# Reading a nanobody interface with a primase C-terminal domain

The starting design is a 125-residue nanobody, modelled against a mostly helical patch of a primase C-terminal 2 domain-containing protein from Rhodobacterales. Nothing here rests on binding measurements; every structure and effect is a prediction. Residues are numbered sequentially along each chain, without an antibody numbering scheme.

Target sequence: MTLGEVLTAARNSGNGIQDWLAPAEPEIWAALGEAAEAEGLDHATYARLAVADFSNRAPEEDWATMMSRIRDAQDPGQACLLSMITWRMANGDGKCGHSH

Starting design: QVQLVESGGGSVQAGGSLRLSCAASGSTAFIRVLGWFRQAPGKEREGVAALRRSSGSTYYANSVKGRFTVSLDNAKNTVYLQMNSLKPEDTALYYCAADFVLPRDFLRPESYSYWGQGTQVTVSA

In silico complex, binder last:
């Protein structure tokens, strides 16, 4: 997949996130909800921010890591989205606005 | 970030049994797959058994079907490998692995990002 196709697939998966993630992965859905609530957001808004933040701020090595992981994925769009969400959780909370 | 710690390895005679454990800690809510892999001296790492966390579906290498059983205790975040009817060719360093992404092939090592240190299993003739 190209970079543009990855971003489009991640956004499309985020638009329907409640319909596929909540029933398929209820523990991930709950963890996403907790992370979103900590920022005053719902699940869908957090997911959209995760895609935008990754697209704008992730270094090349994190892009390469994500692209390598999704190559073998059953659903590359869902895999991209979840990778971007977990990236934001790891990089957002531990590196809040105090560093930049 | 996920940490995986294996235990339960050891030496056993052919025909014997062992049970391996792998305790996961850290960001465990995002784990979608867990697997057991092994590497014998001079050989490439190979998939042994894997489990999809949400459904409980299991996958086995042909060489271990009917002898090995993978299972998960979600409350303890611990995956097990019950190994029965052990053979000398099962001798290897056994690794636990996990990933956040559902792979097309659950027994492919390249699909897993988190790995334990391994536990040695030695089966004597």
């Amino acid at each position: 997949m190209t970079l543009g196709e990855v971003l489009t697939a991640a956004r499309n998966s985020g638009n329907g996130i409640q319909d596929w993630l909540a029933p398929a992965e209820p523990e991930i859905w709950a963890a996403l909800g907790e992370a979103a609530e900590a920022e005053g957001l719902d699940h869908a808004t957090y997911a959209r921010l995760a895609v935008a933040d990754f697209s704008n701020r992730a270094p090349e090595e994190d892009w390469a890591t994500m692209m390598s992981r999704i190559r073998d994925a059953q659903d590359p769009g869902q895999a991209c989205l979840l990778s971007m969400i977990t990236w934001r959780m790891a990089n957002g909370d531990g590196k809040c606005g105090h560093s930049h | 970030q996920v940490q995986l710690v294996e235990s339960g390895g050891g030496s056993v005679q052919a025909g014997g049994s062992l049970r391996l454990s792998c305790a996961a800690s850290g960001s465990t809510a995002f784990i979608r797959v867990l697997g057991w892999f092994r590497q014998a001296p001079g050989k490439e790492r190979e998939g042994v058994a894997a489990l999809r966390r949400s459904s409980g579906s299991t996958y086995y290498a042909n060489s271990v079907k009917g002898r090995f059983t993978v299972s998960l205790d979600n409350a303890k975040n611990t995956v097990y490998l019950q190994m029965n009817s052990l053979k000398p060719e099962d001798t290897a360093l056994y690794y636990c692995a996990a990933d956040f992404v559902l792979p097309r092939d659950f027994l492919r090592p390249e699909s897993y990002s988190y790995w334990g240190q391994g536990t040695q299993v030695t089966v004597s003739a």

All three binding loops take part. In CDR1, Phe30 rests against the target's Ile28, Ala31, Thr86 and Met89, while Arg32 forms a salt bridge with its Glu25. In CDR2, Arg53 pairs with the target's Glu27. CDR3 runs along the target's Arg69 to Gln74, making hydrogen bonds and salt bridges, and also reaches its Ala79 and Thr86.

Each trial makes substitutions in the working design, the best nanobody so far, and is compared with it.

## Trial 1

Would changing serine 111 to aspartate and serine 113 to asparagine hurt how this binder sticks to the target?

Yes, it is predicted to hurt badly, leaving no reliable bound arrangement. In CDR3, Ser111 grazes the target's Asp72 and Ser113 hydrogen-bonds to its Arg69. A negative charge near Asp72 may be repelled, or asparagine may fit the hydrogen bond poorly. The starting design stays.

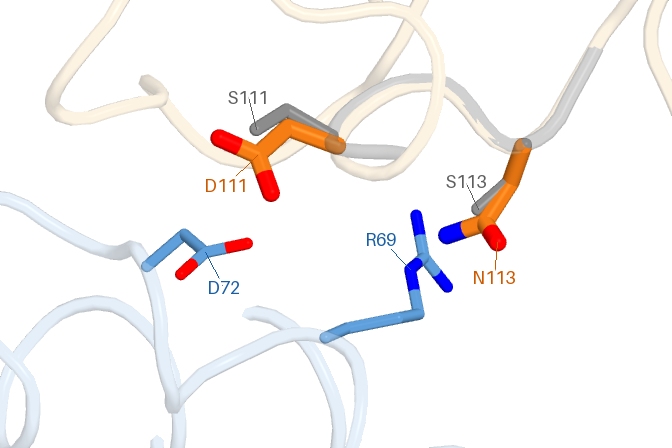
Serine 111 to aspartate and serine 113 to asparagine, overlaid on the earlier pose near target Arg69 and Asp72, with old side chains gray, new ones orange and target residues blue. Dashes in these pictures mark polar contacts in a single prediction; the text counts only contacts that most of the models share.

## Trial 2

If phenylalanine 30 became leucine and proline 103 became histidine, would you call the result a stronger or weaker binder?

Much weaker, by prediction, and neither substitution is kept. Phe30 spans the largely nonpolar patch of target Ile28, Ala31, Thr86 and Met89, which the smaller leucine may cover less fully. Pro103 hydrogen-bonds through its backbone to the target's Gln74, where histidine's bulk could interfere. The variant cannot be placed with confidence, so both explanations are inferences.

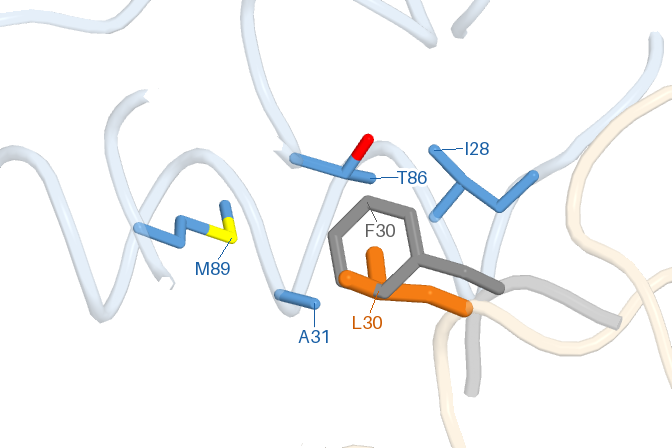
Phenylalanine 30 to leucine, with target Ile28, Ala31, Thr86 and Met89.

## Trial 3

With arginine 53 changed to lysine and valine 101 to isoleucine, in which direction does binding move?

Upward: predicted binding improves. Lys53 keeps the salt bridge to the target's Glu27. Val101 lies against target Ala73 and Ala79, and isoleucine, one carbon larger, also reaches Arg69. Fuller packing could contribute, but the credit cannot be divided. Both substitutions enter the working design.

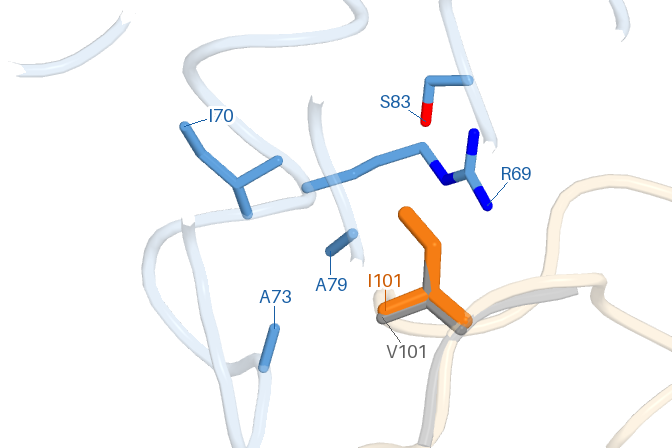
Valine 101 to isoleucine, with target Arg69, Ala73 and Ala79.

## Trial 4

Does changing arginine 104 to tyrosine and arginine 108 to proline cost us anything in binding?

Yes, a large loss is predicted, with no dependable pose. Arg104 lies along target residues Asp72 to Gln74 and hydrogen-bonds to the backbone of target Arg71, Asp72 and Ala73. Arg108 forms a salt bridge with that same Asp72. Removing both positive charges near an acid is a plausible cause, and proline may also distort CDR3. The working design is unchanged.

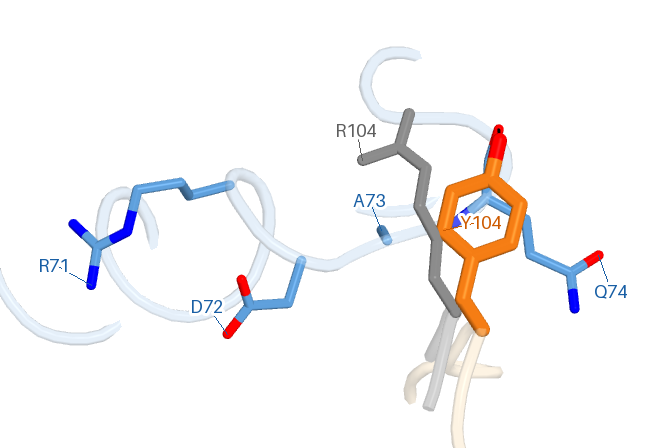
Arginine 104 to tyrosine, with target Arg71, Asp72, Ala73 and Gln74.

## Trial 5

What impact does changing arginine 32 to leucine and isoleucine 101 to glutamate have on binding strength?

Predicted strength falls sharply, and the variant is dropped. Arg32 pairs with the target's Glu25 and leans on its Ile28 and Leu82; leucine can supply packing but no salt bridge. Glutamate puts a charge where Ile101 meets two target alanines, which is probably costly even with the target's Arg69 nearby. No convincing complex emerges to confirm either idea.

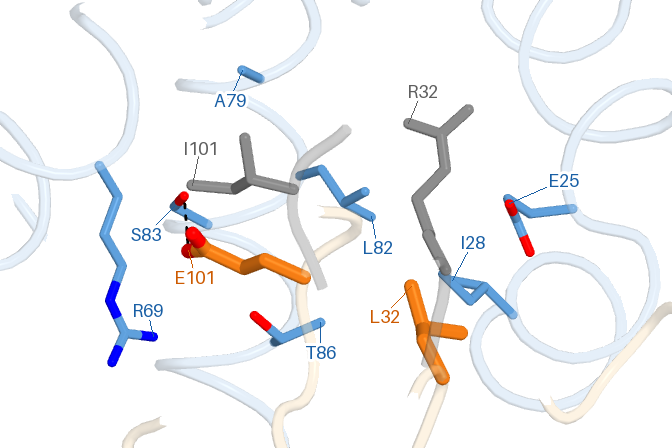
Arginine 32 to leucine and isoleucine 101 to glutamate, with target Glu25, Ile28, Arg69, Ala79 and Leu82.

## Trial 6

Would a variant with phenylalanine 30 changed to leucine and arginine 32 to lysine bind less well than the working design?

Yes, far less well in the prediction, which finds no trustworthy placement. Lysine preserves the charge facing the target's Glu25, though with less reach than arginine, while leucine again removes the ring from the patch around target Ile28. These conservative substitutions may together loosen CDR1, and neither is carried forward.

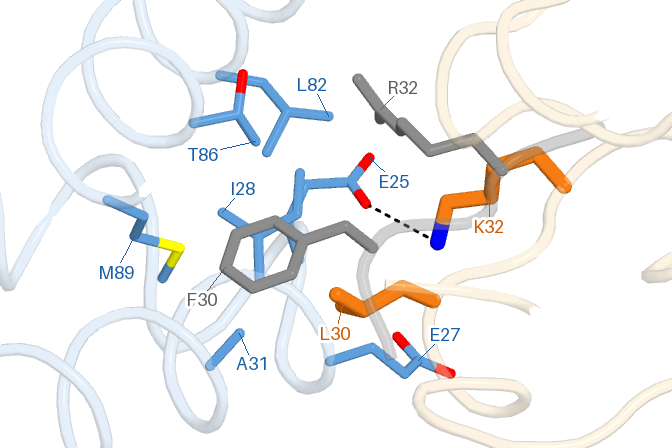
Phenylalanine 30 to leucine and arginine 32 to lysine, with target Glu25, Ile28, Leu82 and Met89.

## Trial 7

Would changing phenylalanine 30 to leucine, isoleucine 101 to leucine and arginine 108 to phenylalanine hurt binding?

Yes, it is expected to hurt severely, and the variant's position on the target is uncertain. Leu101 branches differently from the isoleucine resting on target Arg69, Ala73 and Ala79, and Phe108 cannot form a salt bridge with target Asp72. Leu30 recurs in three large losses, which makes it a suspect, though never in isolation. The working design stands.

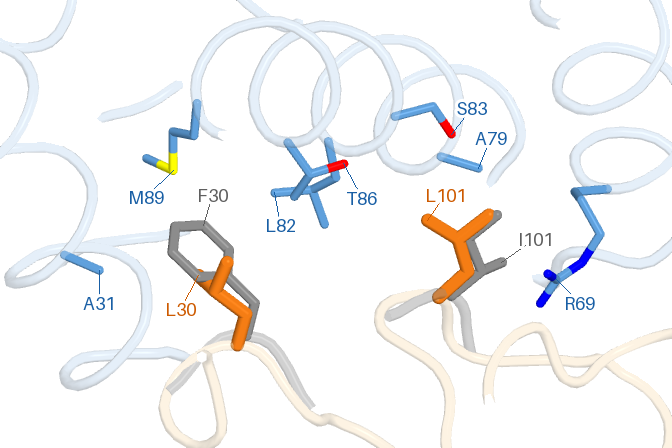
Phenylalanine 30 and isoleucine 101 each to leucine, with target Ala31, Arg69, Ala79, Thr86 and Met89.

## Trial 8

If proline 103 became alanine, arginine 104 lysine and phenylalanine 106 leucine, would the binder be stronger or weaker?

Stronger, as modelled, and all three substitutions are adopted. Ala103 retains the backbone hydrogen bond to the target's Gln74. Lys104 gives up arginine's bonds to the backbone of target Arg71 and Ala73, but keeps its packing and the backbone pairing with Asp72. Leu106 loses a faint touch on target Gln74, while the binder's Ser111 gains a backbone hydrogen bond to target Arg69. These contacts do not clearly explain the gain.

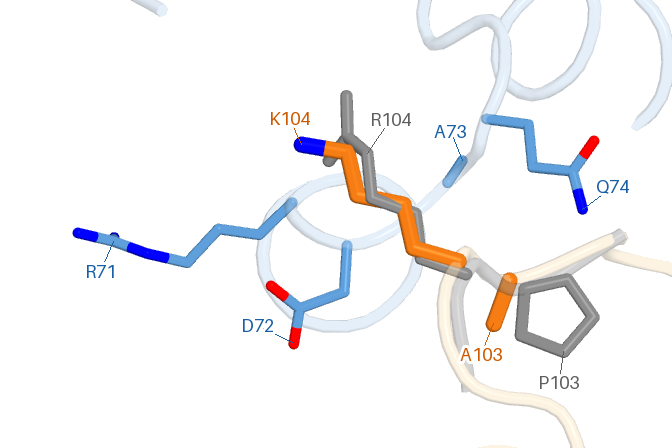
Arginine 104 to lysine and proline 103 to alanine, with target Arg71 through Gln74.

## Trial 9

Which way does binding shift when arginine 32 becomes glutamate and lysine 104 becomes glycine?

Steeply downward, by prediction, with no well-defined complex. Glu32 would face the target's Glu25, turning attraction into likely repulsion. Glycine removes the side chain lying along target Asp72 to Gln74 and may make CDR3 floppier. Both are discarded.

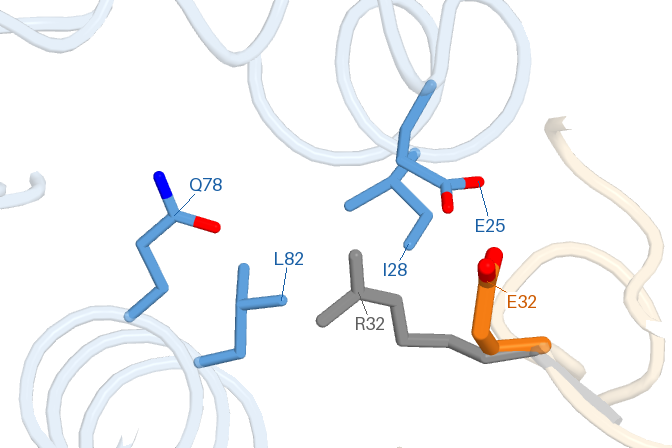
Arginine 32 to glutamate, overlaid on the earlier pose near target Glu25, Ile28 and Leu82.

## Trial 10

Does changing leucine 106 to phenylalanine and serine 113 to aspartate cost any binding?

No, it is predicted to gain binding, and both join the working design. Asp113 turns the hydrogen bond with the target's Arg69 into a salt bridge, while the restored Phe106 only brushes target Gln74. The charge pair is the likelier contributor, though it is not tested alone. The gain comes despite the binder's Arg32 losing its packing on target Ile28, and its Phe100 losing that on target Thr86.

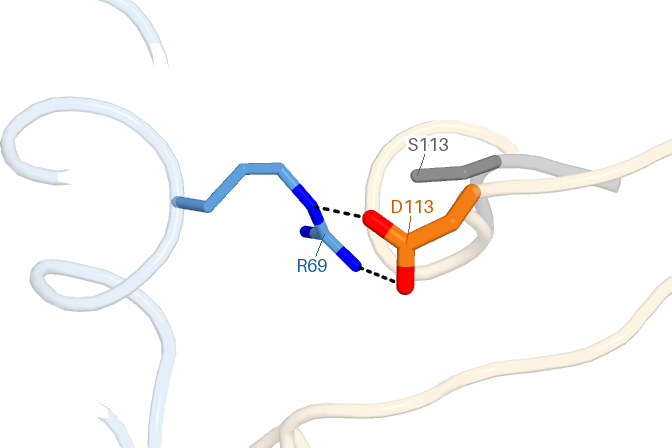
Serine 113 to aspartate, with target Arg69.

## Trial 11

How is binding strength affected by changing isoleucine 101 to aspartate, lysine 104 to threonine and arginine 108 to lysine?

It decreases greatly in the model, which yields no credible pose, so none is kept. Asp101 again sets an acid against the target's Ala73 and Ala79. Threonine is uncharged and probably too short to follow lysine's path along target Asp72 to Gln74. Arg108 by now only skims target Asp72, so its replacement seems the least likely cause.

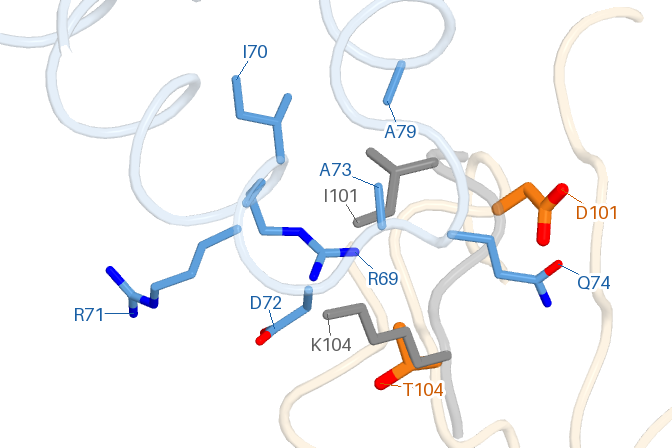
Isoleucine 101 to aspartate and lysine 104 to threonine, overlaid on the earlier pose near target Arg69 through Gln74 and Ala79.

## Trial 12

Would the nanobody bind less well with lysine 53 changed to tyrosine and serine 111 to glutamine?

Yes, much less well is the prediction, and the pose is unresolved. Tyrosine cannot replace the salt bridge from Lys53 to the target's Glu27. Ser111 no longer makes a persistent contact, although the larger glutamine could crowd its surroundings. The working design is retained.

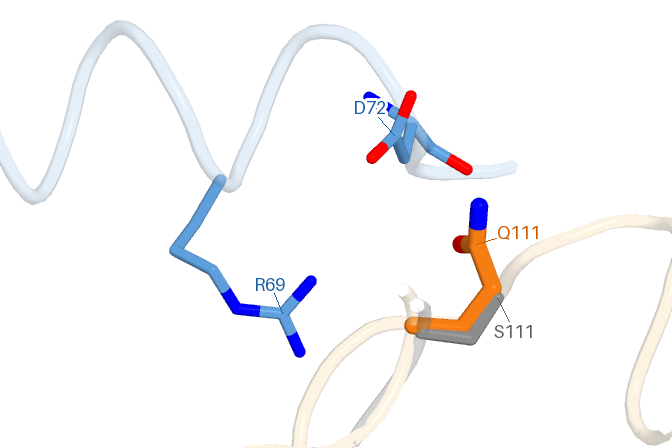
Serine 111 to glutamine, overlaid on the earlier pose near target Arg69 and Asp72.

## Trial 13

Would changing threonine 28 to asparagine and leucine 102 to isoleucine hurt the nanobody's hold on the target?

Yes, it is predicted to hurt greatly, leaving no secure placement, and both are set aside. The binder's Thr28, in CDR1, has no consistent target contact. Leu102 rests on the target's Gln74 and pairs with it backbone to backbone. Isoleucine branches closer to the backbone and might disturb that pairing, but the contacts do not readily explain so large a loss.

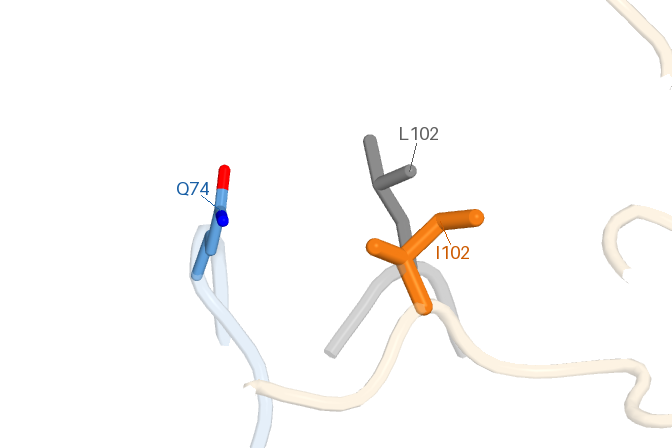
Leucine 102 to isoleucine, with target Gln74.

## Trial 14

If phenylalanine 30 became valine, lysine 53 arginine and leucine 102 tyrosine, would you expect a stronger or weaker binder?

Far weaker, as computed, with no believable complex. Valine offers even less surface than leucine to the patch around target Ile28 and Met89, and tyrosine may be too bulky beside target Gln74. Arg53 pairs with target Glu27 in the starting design, so it is a less likely culprit. Nothing carries forward.

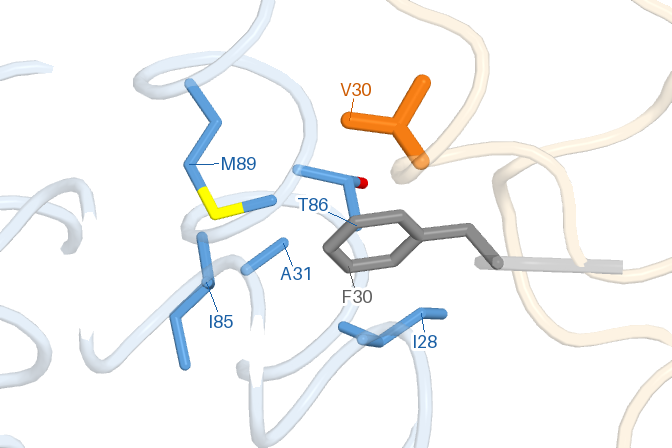
Phenylalanine 30 to valine, with target Ile28, Ala31, Thr86 and Met89.

## Trial 15

In which direction does binding move with isoleucine 101 changed to valine and arginine 108 to alanine?

Neither way: predicted binding is about the same, and the working design stays. Val101 now reaches target Arg69, Ala73 and Ala79, just as isoleucine does, which cautions against crediting isoleucine for the gain in trial 3. Ala108 gives up a marginal contact with target Asp72, and the binder's Lys104 stops packing on that residue. Arg108 appears dispensable at this stage.

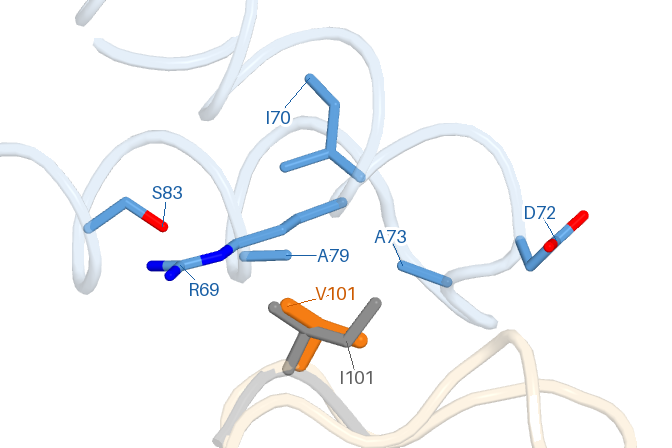
Isoleucine 101 to valine, with target Arg69, Ala73 and Ala79.

## Trial 16

Does changing serine 54 to leucine and lysine 104 to serine cost anything in binding?

Yes, the predicted cost is heavy, and no firm pose is found. Ser54, in CDR2, sits lightly against the target's Ala24 and Glu25, where leucine may not fit. Ser104 lacks the long, positive side chain that lies along target Asp72 to Gln74. Neither is adopted.

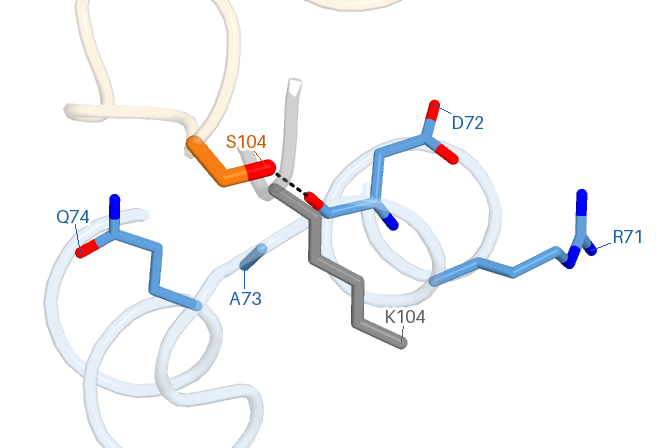
Lysine 104 to serine, with target Arg71 through Gln74.

## The final design

The best design comes from trial 10. It is predicted to bind far better than the start, with a confidently modelled interface, and differs by carrying Lys53, Ile101, Ala103, Lys104 and Asp113.

Final design: QVQLVESGGGSVQAGGSLRLSCAASGSTAFIRVLGWFRQAPGKEREGVAALRKSSGSTYYANSVKGRFTVSLDNAKNTVYLQMNSLKPEDTALYYCAADFILAKDFLRPESYDYWGQGTQVTVSA

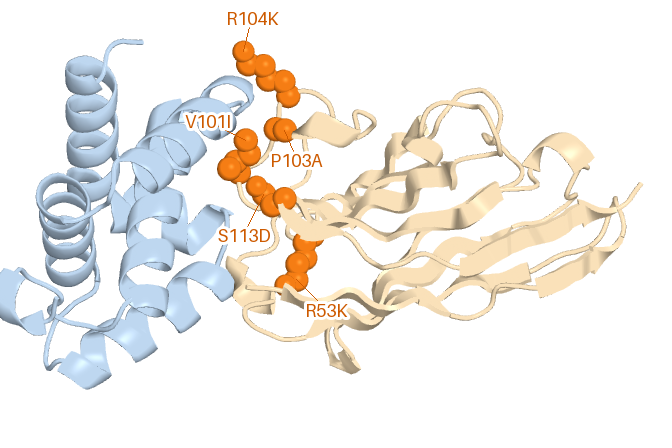
The final complex, with the target pale blue, the binder pale orange and side chains that differ from the start as orange spheres.

## What this target wants from a binder

The predictions favor a large aromatic side chain at binder position 30, covering the target's Ile28, Ala31, Thr86 and Met89. Beside it, they favor positive charges facing two target acids: Arg32 for Glu25, and lysine or arginine at 53 for Glu27. That glutamate also contacts the binder's Ala29 and framework Asn74 in the final model.

In CDR3, they favor isoleucine or valine at 101 against target Arg69, Ala73 and Ala79, and aspartate at 113 opposite Arg69. Leucine at 102, alanine or proline at 103, and lysine or arginine at 104 support backbone hydrogen bonds to the target's Gln74 and Asp72. Binder positions 106 and 108 appear to contribute little in the final design.

The predictions disfavor shrinking Phe30, replacing Arg32 or Leu102, removing the positive charge at 53 or 104, and placing an acid at 101. Every trial combines substitutions, so these preferences are inferred from patterns across variants.